# Swapping side chains in a minibinder against a phasin domain-containing protein

The target is a phasin domain-containing protein.

Target sequence: MSLTNNWDGFLEAVRDGVVVLAKNTVNDAVSQAQNDAQAFIAKTETRLKRWGDALADGVIDLDDFEFLVGGQRDLAQLHALKAIGLAKAQLERFRQGLISLIVTSASEAVGL

Starting binder sequence: NQFAGLSPEEKEAVRQELERQYDITFNKLEKSIIEMRAAEKAGDKEAYRIASSEFNRLYAIQQSLFAQLAQL

The predicted pose of the binder on its target:
Amino acid sequence: MSLTNNWDGFLEAVRDGVVVLAKNTVNDAVSQAQNDAQAFIAKTETRLKRWGDALADGVIDLDDFEFLVGGQRDLAQLHALKAIGLAKAQLERFRQGLISLIVTSASEAVGL
Amino acid sequence: NQFAGLSPEEKEAVRQELERQYDITFNKLEKSIIEMRAAEKAGDKEAYRIASSEFNRLYAIQQSLFAQLAQL
Repeated sequence: MSLTNNWDGFLEAVRDGVVVLAKNTVNDAVSQAQNDAQAFIAKTETRLKRWGDALADGVIDLDDFEFLVGGQRDLAQLHALKAIGLAKAQLERFRQGLISLIVTSASEAVGL
Repeated sequence: NQFAGLSPEEKEAVRQELERQYDITFNKLEKSIIEMRAAEKAGDKEAYRIASSEFNRLYAIQQSLFAQLAQL
């Protein structure tokens, strides 16, 4: 199944995973983490769909997908999380975890 | 810091140009990855060598652009 055609399944998986990620990295700031994850996904949606569809079609492998998604990490501005004064190290752990969560959620959404 | 003498407006203009270059470079990097996987599947060692050389060149450019953006 393509990532584009199961975009809602992908978004649900990310949203569910952000709850756990926020507890583990950013002091359980779930509302801010959800806002920032949604902003990042919205900013990268066209690329994520293109790469996720390529992954589903076998055009690229999962390592390639992770590299491409990781290259977008600078677009994760994390404005809501920054506004509550979290340490830089916490923000970086959340950012890395978000990339990994997106990779995992996309793999699940396409049936890998 | 090569940007320390710039006004906020000048820094923003530089940031926008660097982000534009980063985006263009990243699109080419994506293409090189697709070409490497296609060459690998075809068993085309020469095409793989060409695509991986291009990937390495583009990755170095991407790292340079990232380092400049981090200074702003």

All structures here, and all verdicts on whether a swap helps, harms or preserves binding, are computed rather than measured.

## 1. Q62->K

Q: Claim: the Q62->K variant binds better than the starting design. Agree or disagree?

A: Agree, it is predicted to bind better, and the swap is kept. Neither side chain at this helix 2 position holds a steady target contact, so the benefit may be indirect. Elsewhere, binder F26 gains packing against target F67, and binder R37 trades packing against target D64 for a salt bridge to D61.

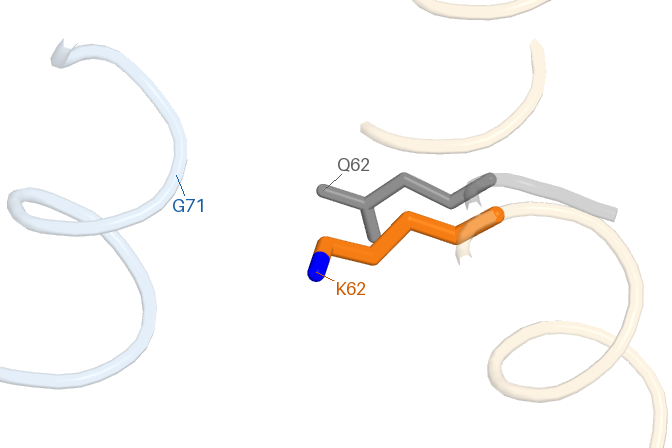
Q62->K near target G71, with the old side chain gray, the new one orange and target residues blue. Only one of the repeated predictions is pictured each time, with dashes for its possible hydrogen bonds; a bond that most other predictions lack is treated as absent in the text.

## 2. Q16->K + F26->L

Q: Could you tell me whether Q16->K + F26->L tends to improve or spoil binding?

A: It tends to improve predicted binding, and both helix 1 swaps carry forward. Position 16 has no lasting target contact either way. Binder F26 lay against target W51, F67, L68 and G71, whereas the smaller leucine rests on R47. Binder Y22 also gains a hydrogen bond to target D74 and packing against L75. Neither swap can be credited alone.

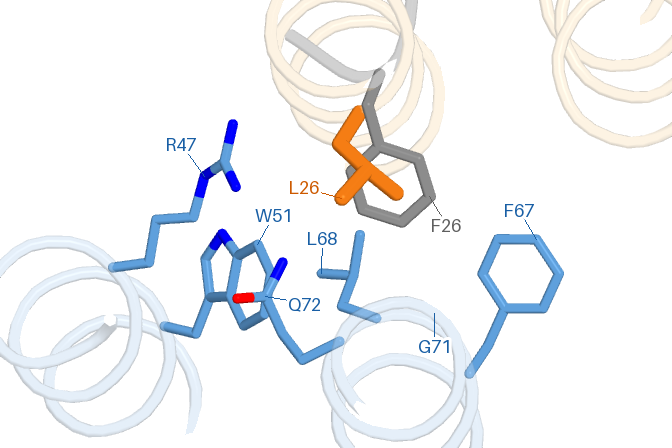
F26->L among target R47, W51, F67, L68, G71 and Q72.

## 3. K62->Y

Q: How does K62->Y alter the way the binder recognises the target?

A: Predicted recognition worsens, so lysine stays. In the best design so far, K62 grazes target G71 and D74; tyrosine grazes F67 and G71. A positive charge near acidic D74 might explain why lysine beats both glutamine and tyrosine.

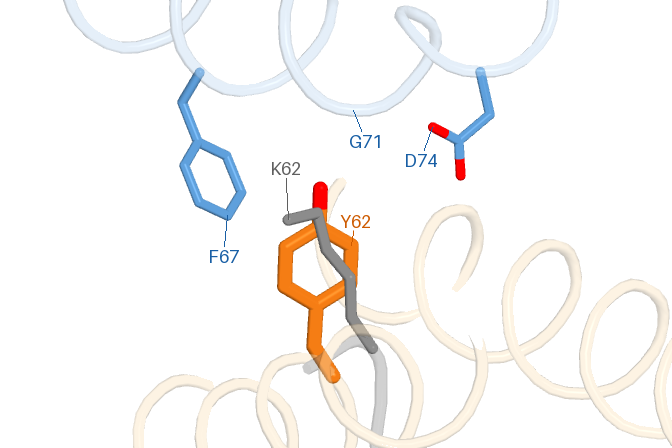
K62->Y beside target F67, G71 and D74.

## 4. S53->A

Q: Should the S53->A variant be considered a downgrade from the best design so far?

A: No, it is predicted to be a lateral move, and is not kept. Neither residue at this helix 2 site steadily contacts the target, so the serine hydroxyl seems dispensable.

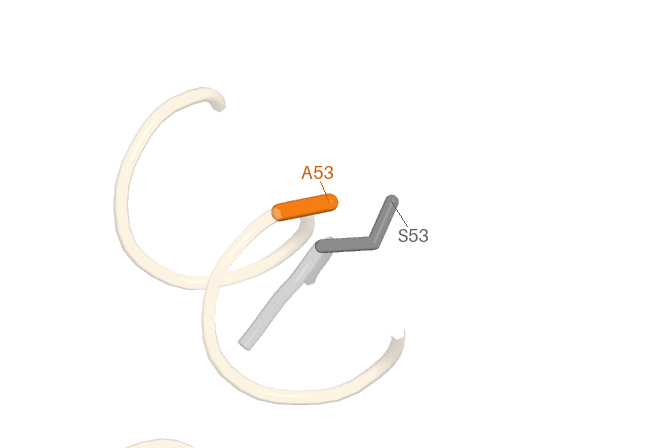
S53->A, with no target residue close enough to draw.

## 5. K11->R

Q: Claim: K11->R makes a better binder than the best design so far. Agree or disagree?

A: Disagree; predicted binding is about equal, and K11 remains. The swap preserves a positive charge on helix 1, where neither side chain engages the target.

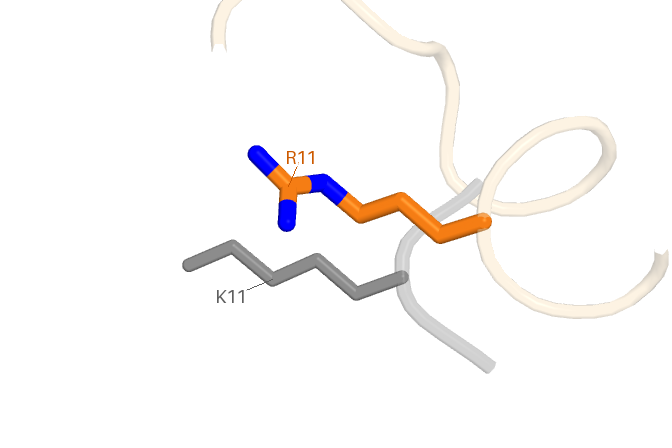
K11->R, with no target residue near enough to show.

## 6. R37->G

Q: Does R37->G tend to improve or spoil binding?

A: It is predicted to spoil it badly, and is dropped. Binder R37, on helix 1, forms salt bridges with target D61 and D64 and packs against D64. Glycine has no side chain to reach this acidic patch and only brushes target V59. It may also destabilise the helix.

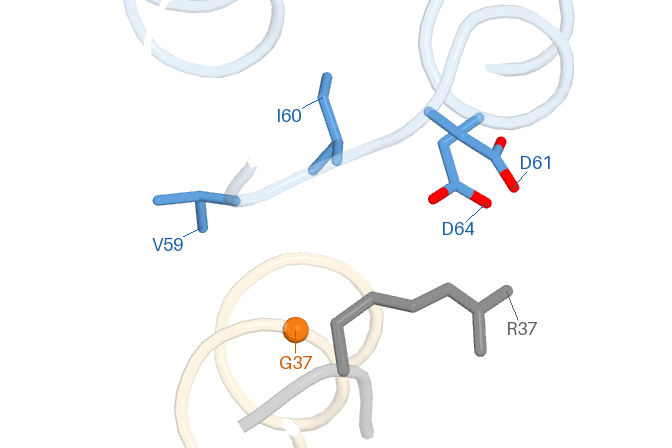
R37->G facing target V59, I60, D61 and D64.

## 7. L29->N

Q: How does L29->N change recognition of the target?

A: Modelled recognition worsens sharply, so leucine stays. From helix 1, L29 packs against target F67, which asparagine hardly reaches. A shorter, polar side chain is probably a poor partner for that nonpolar ring.

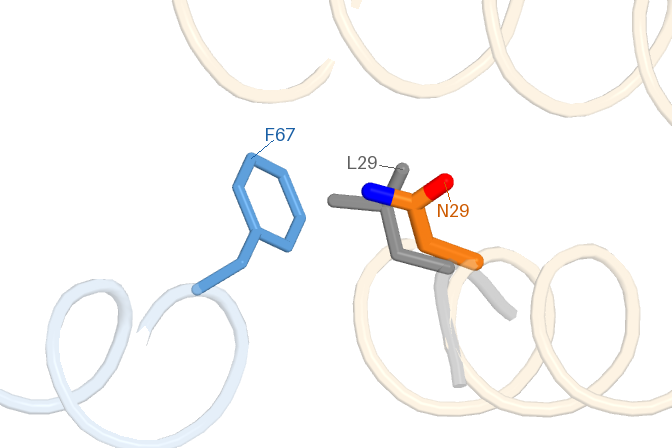
L29->N next to target F67.

## 8. F66->L

Q: We would like to know: is F66->L a downgrade from the best design so far?

A: No, it is a predicted upgrade, and carries forward. On helix 2, F66 lay against target D74, while leucine just skims target R73. Binder Y22 shifts from target D74 and L75 to pack against G71 and R73, and binder E19 gains a salt bridge to R73. Removing the bulky ring may let these residues settle around the arginine.

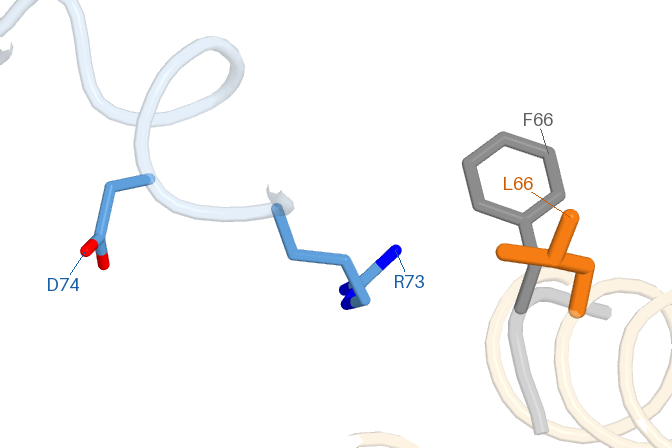
F66->L near target R73 and D74.

## 9. L26->Q

Q: Claim: the L26->Q variant outdoes the best design so far. Agree or disagree?

A: Disagree; it is expected to bind worse, and is set aside. Binder L26 now sits against target W51 and G71, whereas glutamine only brushes L68, G71 and Q72. A polar amide probably suits this largely nonpolar surface less well.

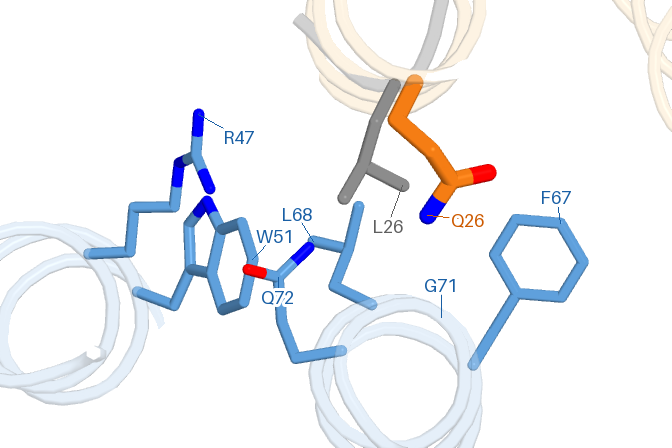
L26->Q among target R47, W51, F67, L68, G71 and Q72.

## 10. L69->F

Q: Could you say whether L69->F improves or spoils binding?

A: It seems to do neither in the prediction, so L69 stays. Both side chains pack from helix 2 against target R73, and the larger ring brings no apparent advantage.

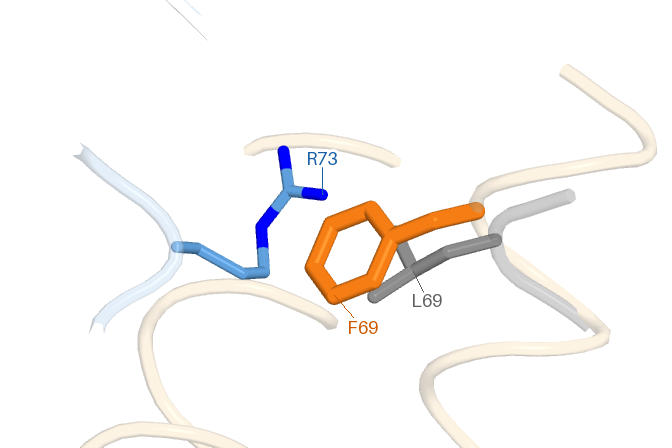
L69->F beside target R73.

## 11. E19->Y + Y22->N

Q: How does E19->Y + Y22->N alter recognition?

A: Computed recognition worsens, and neither helix 1 swap is kept. Tyrosine at 19 gives up the salt bridge to target R73 and merely grazes D74 and Q77. Asparagine at 22 retains the hydrogen bond to the target's G71 backbone but loses the packing against G71 and R73. Binder L69 also leaves R73. A looser hold on that arginine is a plausible cause, though the swaps' effects cannot be separated.

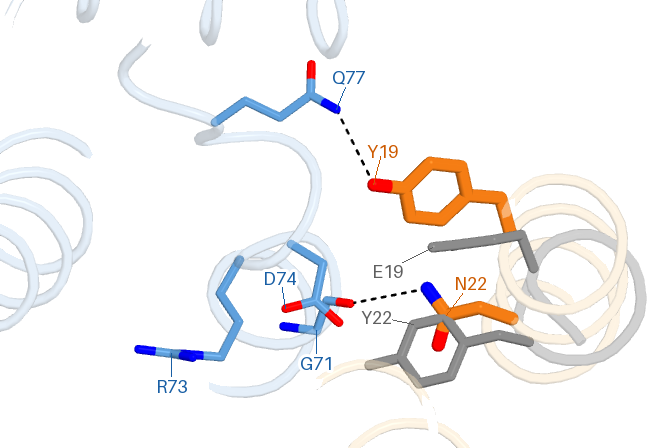
E19->Y + Y22->N around target G71, R73, D74 and Q77.

## 12. L29->W

Q: Should L29->W count as a downgrade from the best design so far?

A: Yes, a large predicted downgrade, and it is discarded. Leucine rests against target F67, but the tryptophan variant cannot be placed reliably on the target, so its contacts are unknown. Tryptophan may be too bulky; alongside the asparagine result, this suggests that both size and nonpolar character matter here.

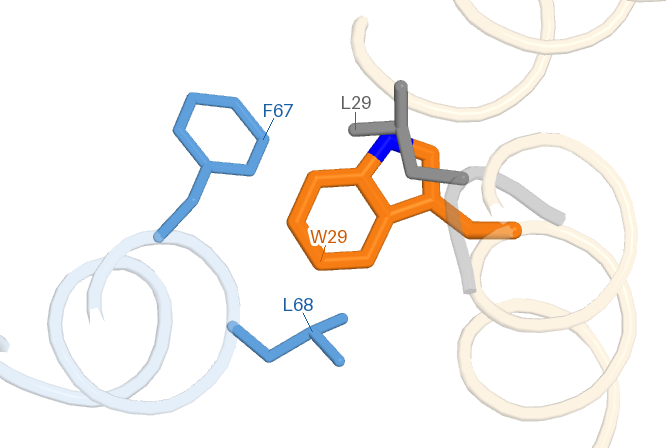
L29->W with target F67 and L68.

## 13. Y59->F

Q: Claim: Y59->F binds better than the best design so far. Agree or disagree?

A: Disagree; it is computed to be about equal, and Y59 remains. Either ring on helix 2 packs against target F67, suggesting that the hydroxyl adds little. Binder L66 gains packing against target R73 without evident benefit.

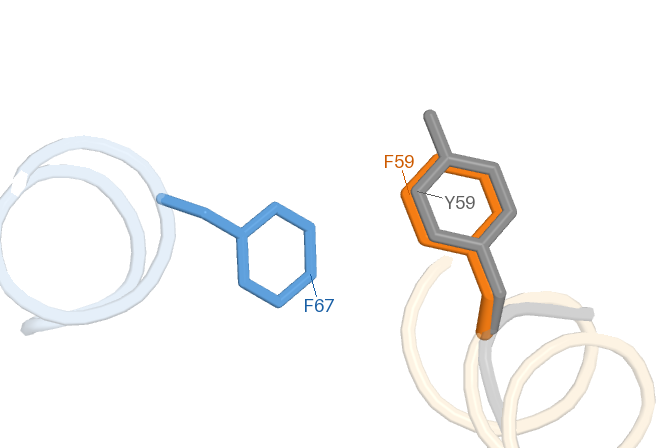
Y59->F next to target F67.

## 14. L26->A

Q: Would you expect L26->A to improve or spoil binding?

A: It is expected to spoil it severely, so leucine stays. Alanine loses the packing against target W51 and G71 and scarcely reaches Q72. Binder E19 and Y22 let go of target R73, and binder N27 loses its hydrogen bond to target R47. Leucine's bulk may help seat the surrounding helix.

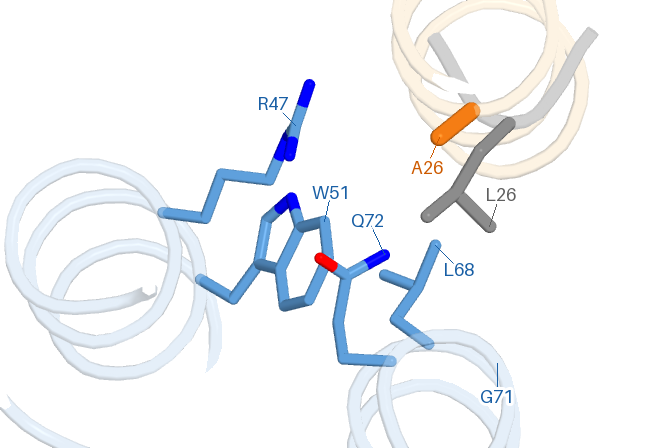
L26->A among target R47, W51, L68, G71 and Q72.

## 15. R37->K

Q: What does R37->K do to recognition of the target?

A: Predicted recognition worsens, and arginine is retained. Lysine forms the same salt bridges with target D61 and D64, so the contacts do not explain the loss. Arginine's broader charged group may span the acids better, while keeping the charge may be why lysine costs less than glycine.

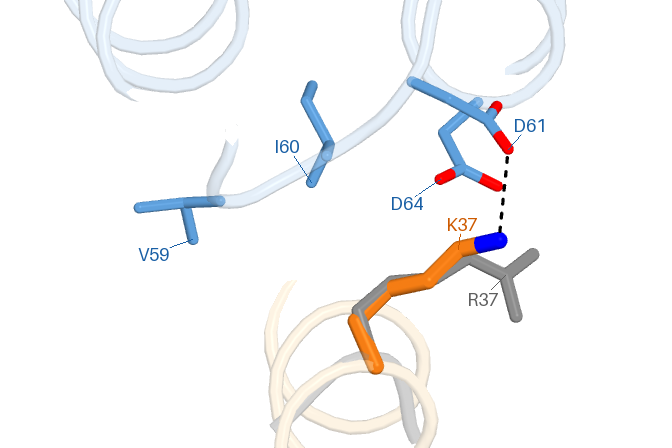
R37->K facing target V59, I60, D61 and D64.

## 16. E19->I + F55->Y

Q: Is E19->I + F55->Y a downgrade from the best design so far?

A: Yes, a predicted downgrade, and both swaps are dropped. Isoleucine at 19 loses the salt bridge to target R73, while position 55 on helix 2 still packs against target F67. Binder Y22 and L69 also lose packing against R73, and binder L26 against target W51. The missing charge is a plausible cause, but neither swap is tested alone.

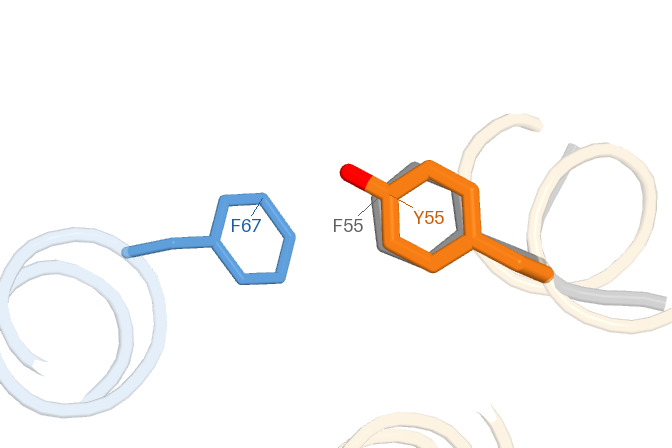
F55->Y beside target F67.

## 17. E30->D

Q: Claim: E30->D gives a better binder than the best design so far. Agree or disagree?

A: Disagree; it is predicted to bind far worse, so E30 stays on helix 1. Aspartate keeps the salt bridge to target R50, the hydrogen bond to W51 and the packing against W51 and L68, but no longer packs against R50. Farther away, binder E19 loses its salt bridge to target R73, and binder Y22 its packing against G71 and R73. The shorter side chain may pull the helix out of position to reach its partners.

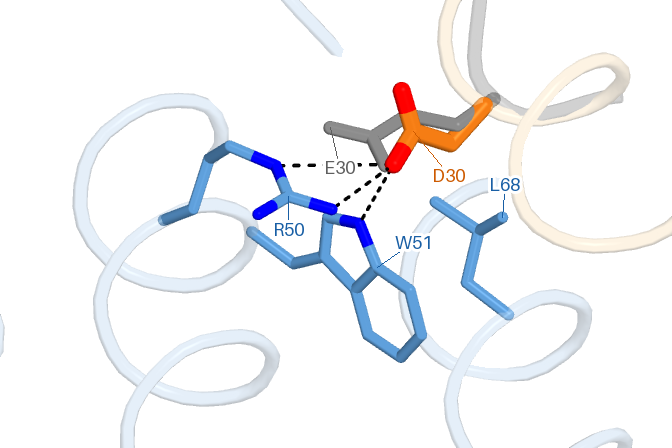
E30->D with target R50, W51 and L68.

## The final design and what the target wants

The overall best is variant 8, carrying Q16->K + F26->L + Q62->K + F66->L. It is predicted to bind far better than the start, with a confidently modelled interface.

Final binder sequence: NQFAGLSPEEKEAVRKELERQYDITLNKLEKSIIEMRAAEKAGDKEAYRIASSEFNRLYAIKQSLLAQLAQL

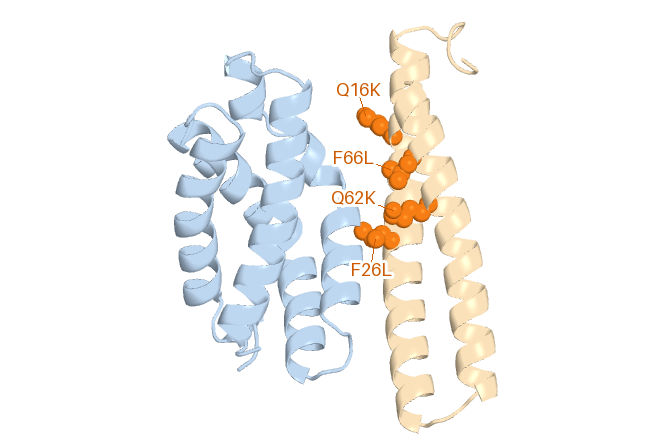
The whole final complex, with the target pale blue, the binder pale orange and side chains that differ from the start as orange spheres.

The predictions favor an interface carried mainly by binder helix 1, with a nonpolar centre. Medium-sized leucines suit position 26, against target W51 and G71, and position 29, against target F67. Helix 2 adds aromatic rings at 55 and 59 against F67, with tyrosine or phenylalanine serving about equally at 59.

Around that centre, they favor long, complementary charges: binder E30 for target R50, and binder R37 for target D61 and D64. Binder E19 and Y22 appear useful around target R73, though they are changed only in paired swaps. Lysine is preferred at 62 and leucine over phenylalanine at 66, while 69 accepts either leucine or phenylalanine. Binder D23, N27, I33, I34 and K41 also contact the target but are untested.

The predictions argue against tiny or polar residues at 26, polar or very bulky ones at 29, and glycine at 37. Even the charge-preserving E30->D and R37->K lower predicted binding, which suggests that this target needs the reach and shape of a side chain as well as its charge.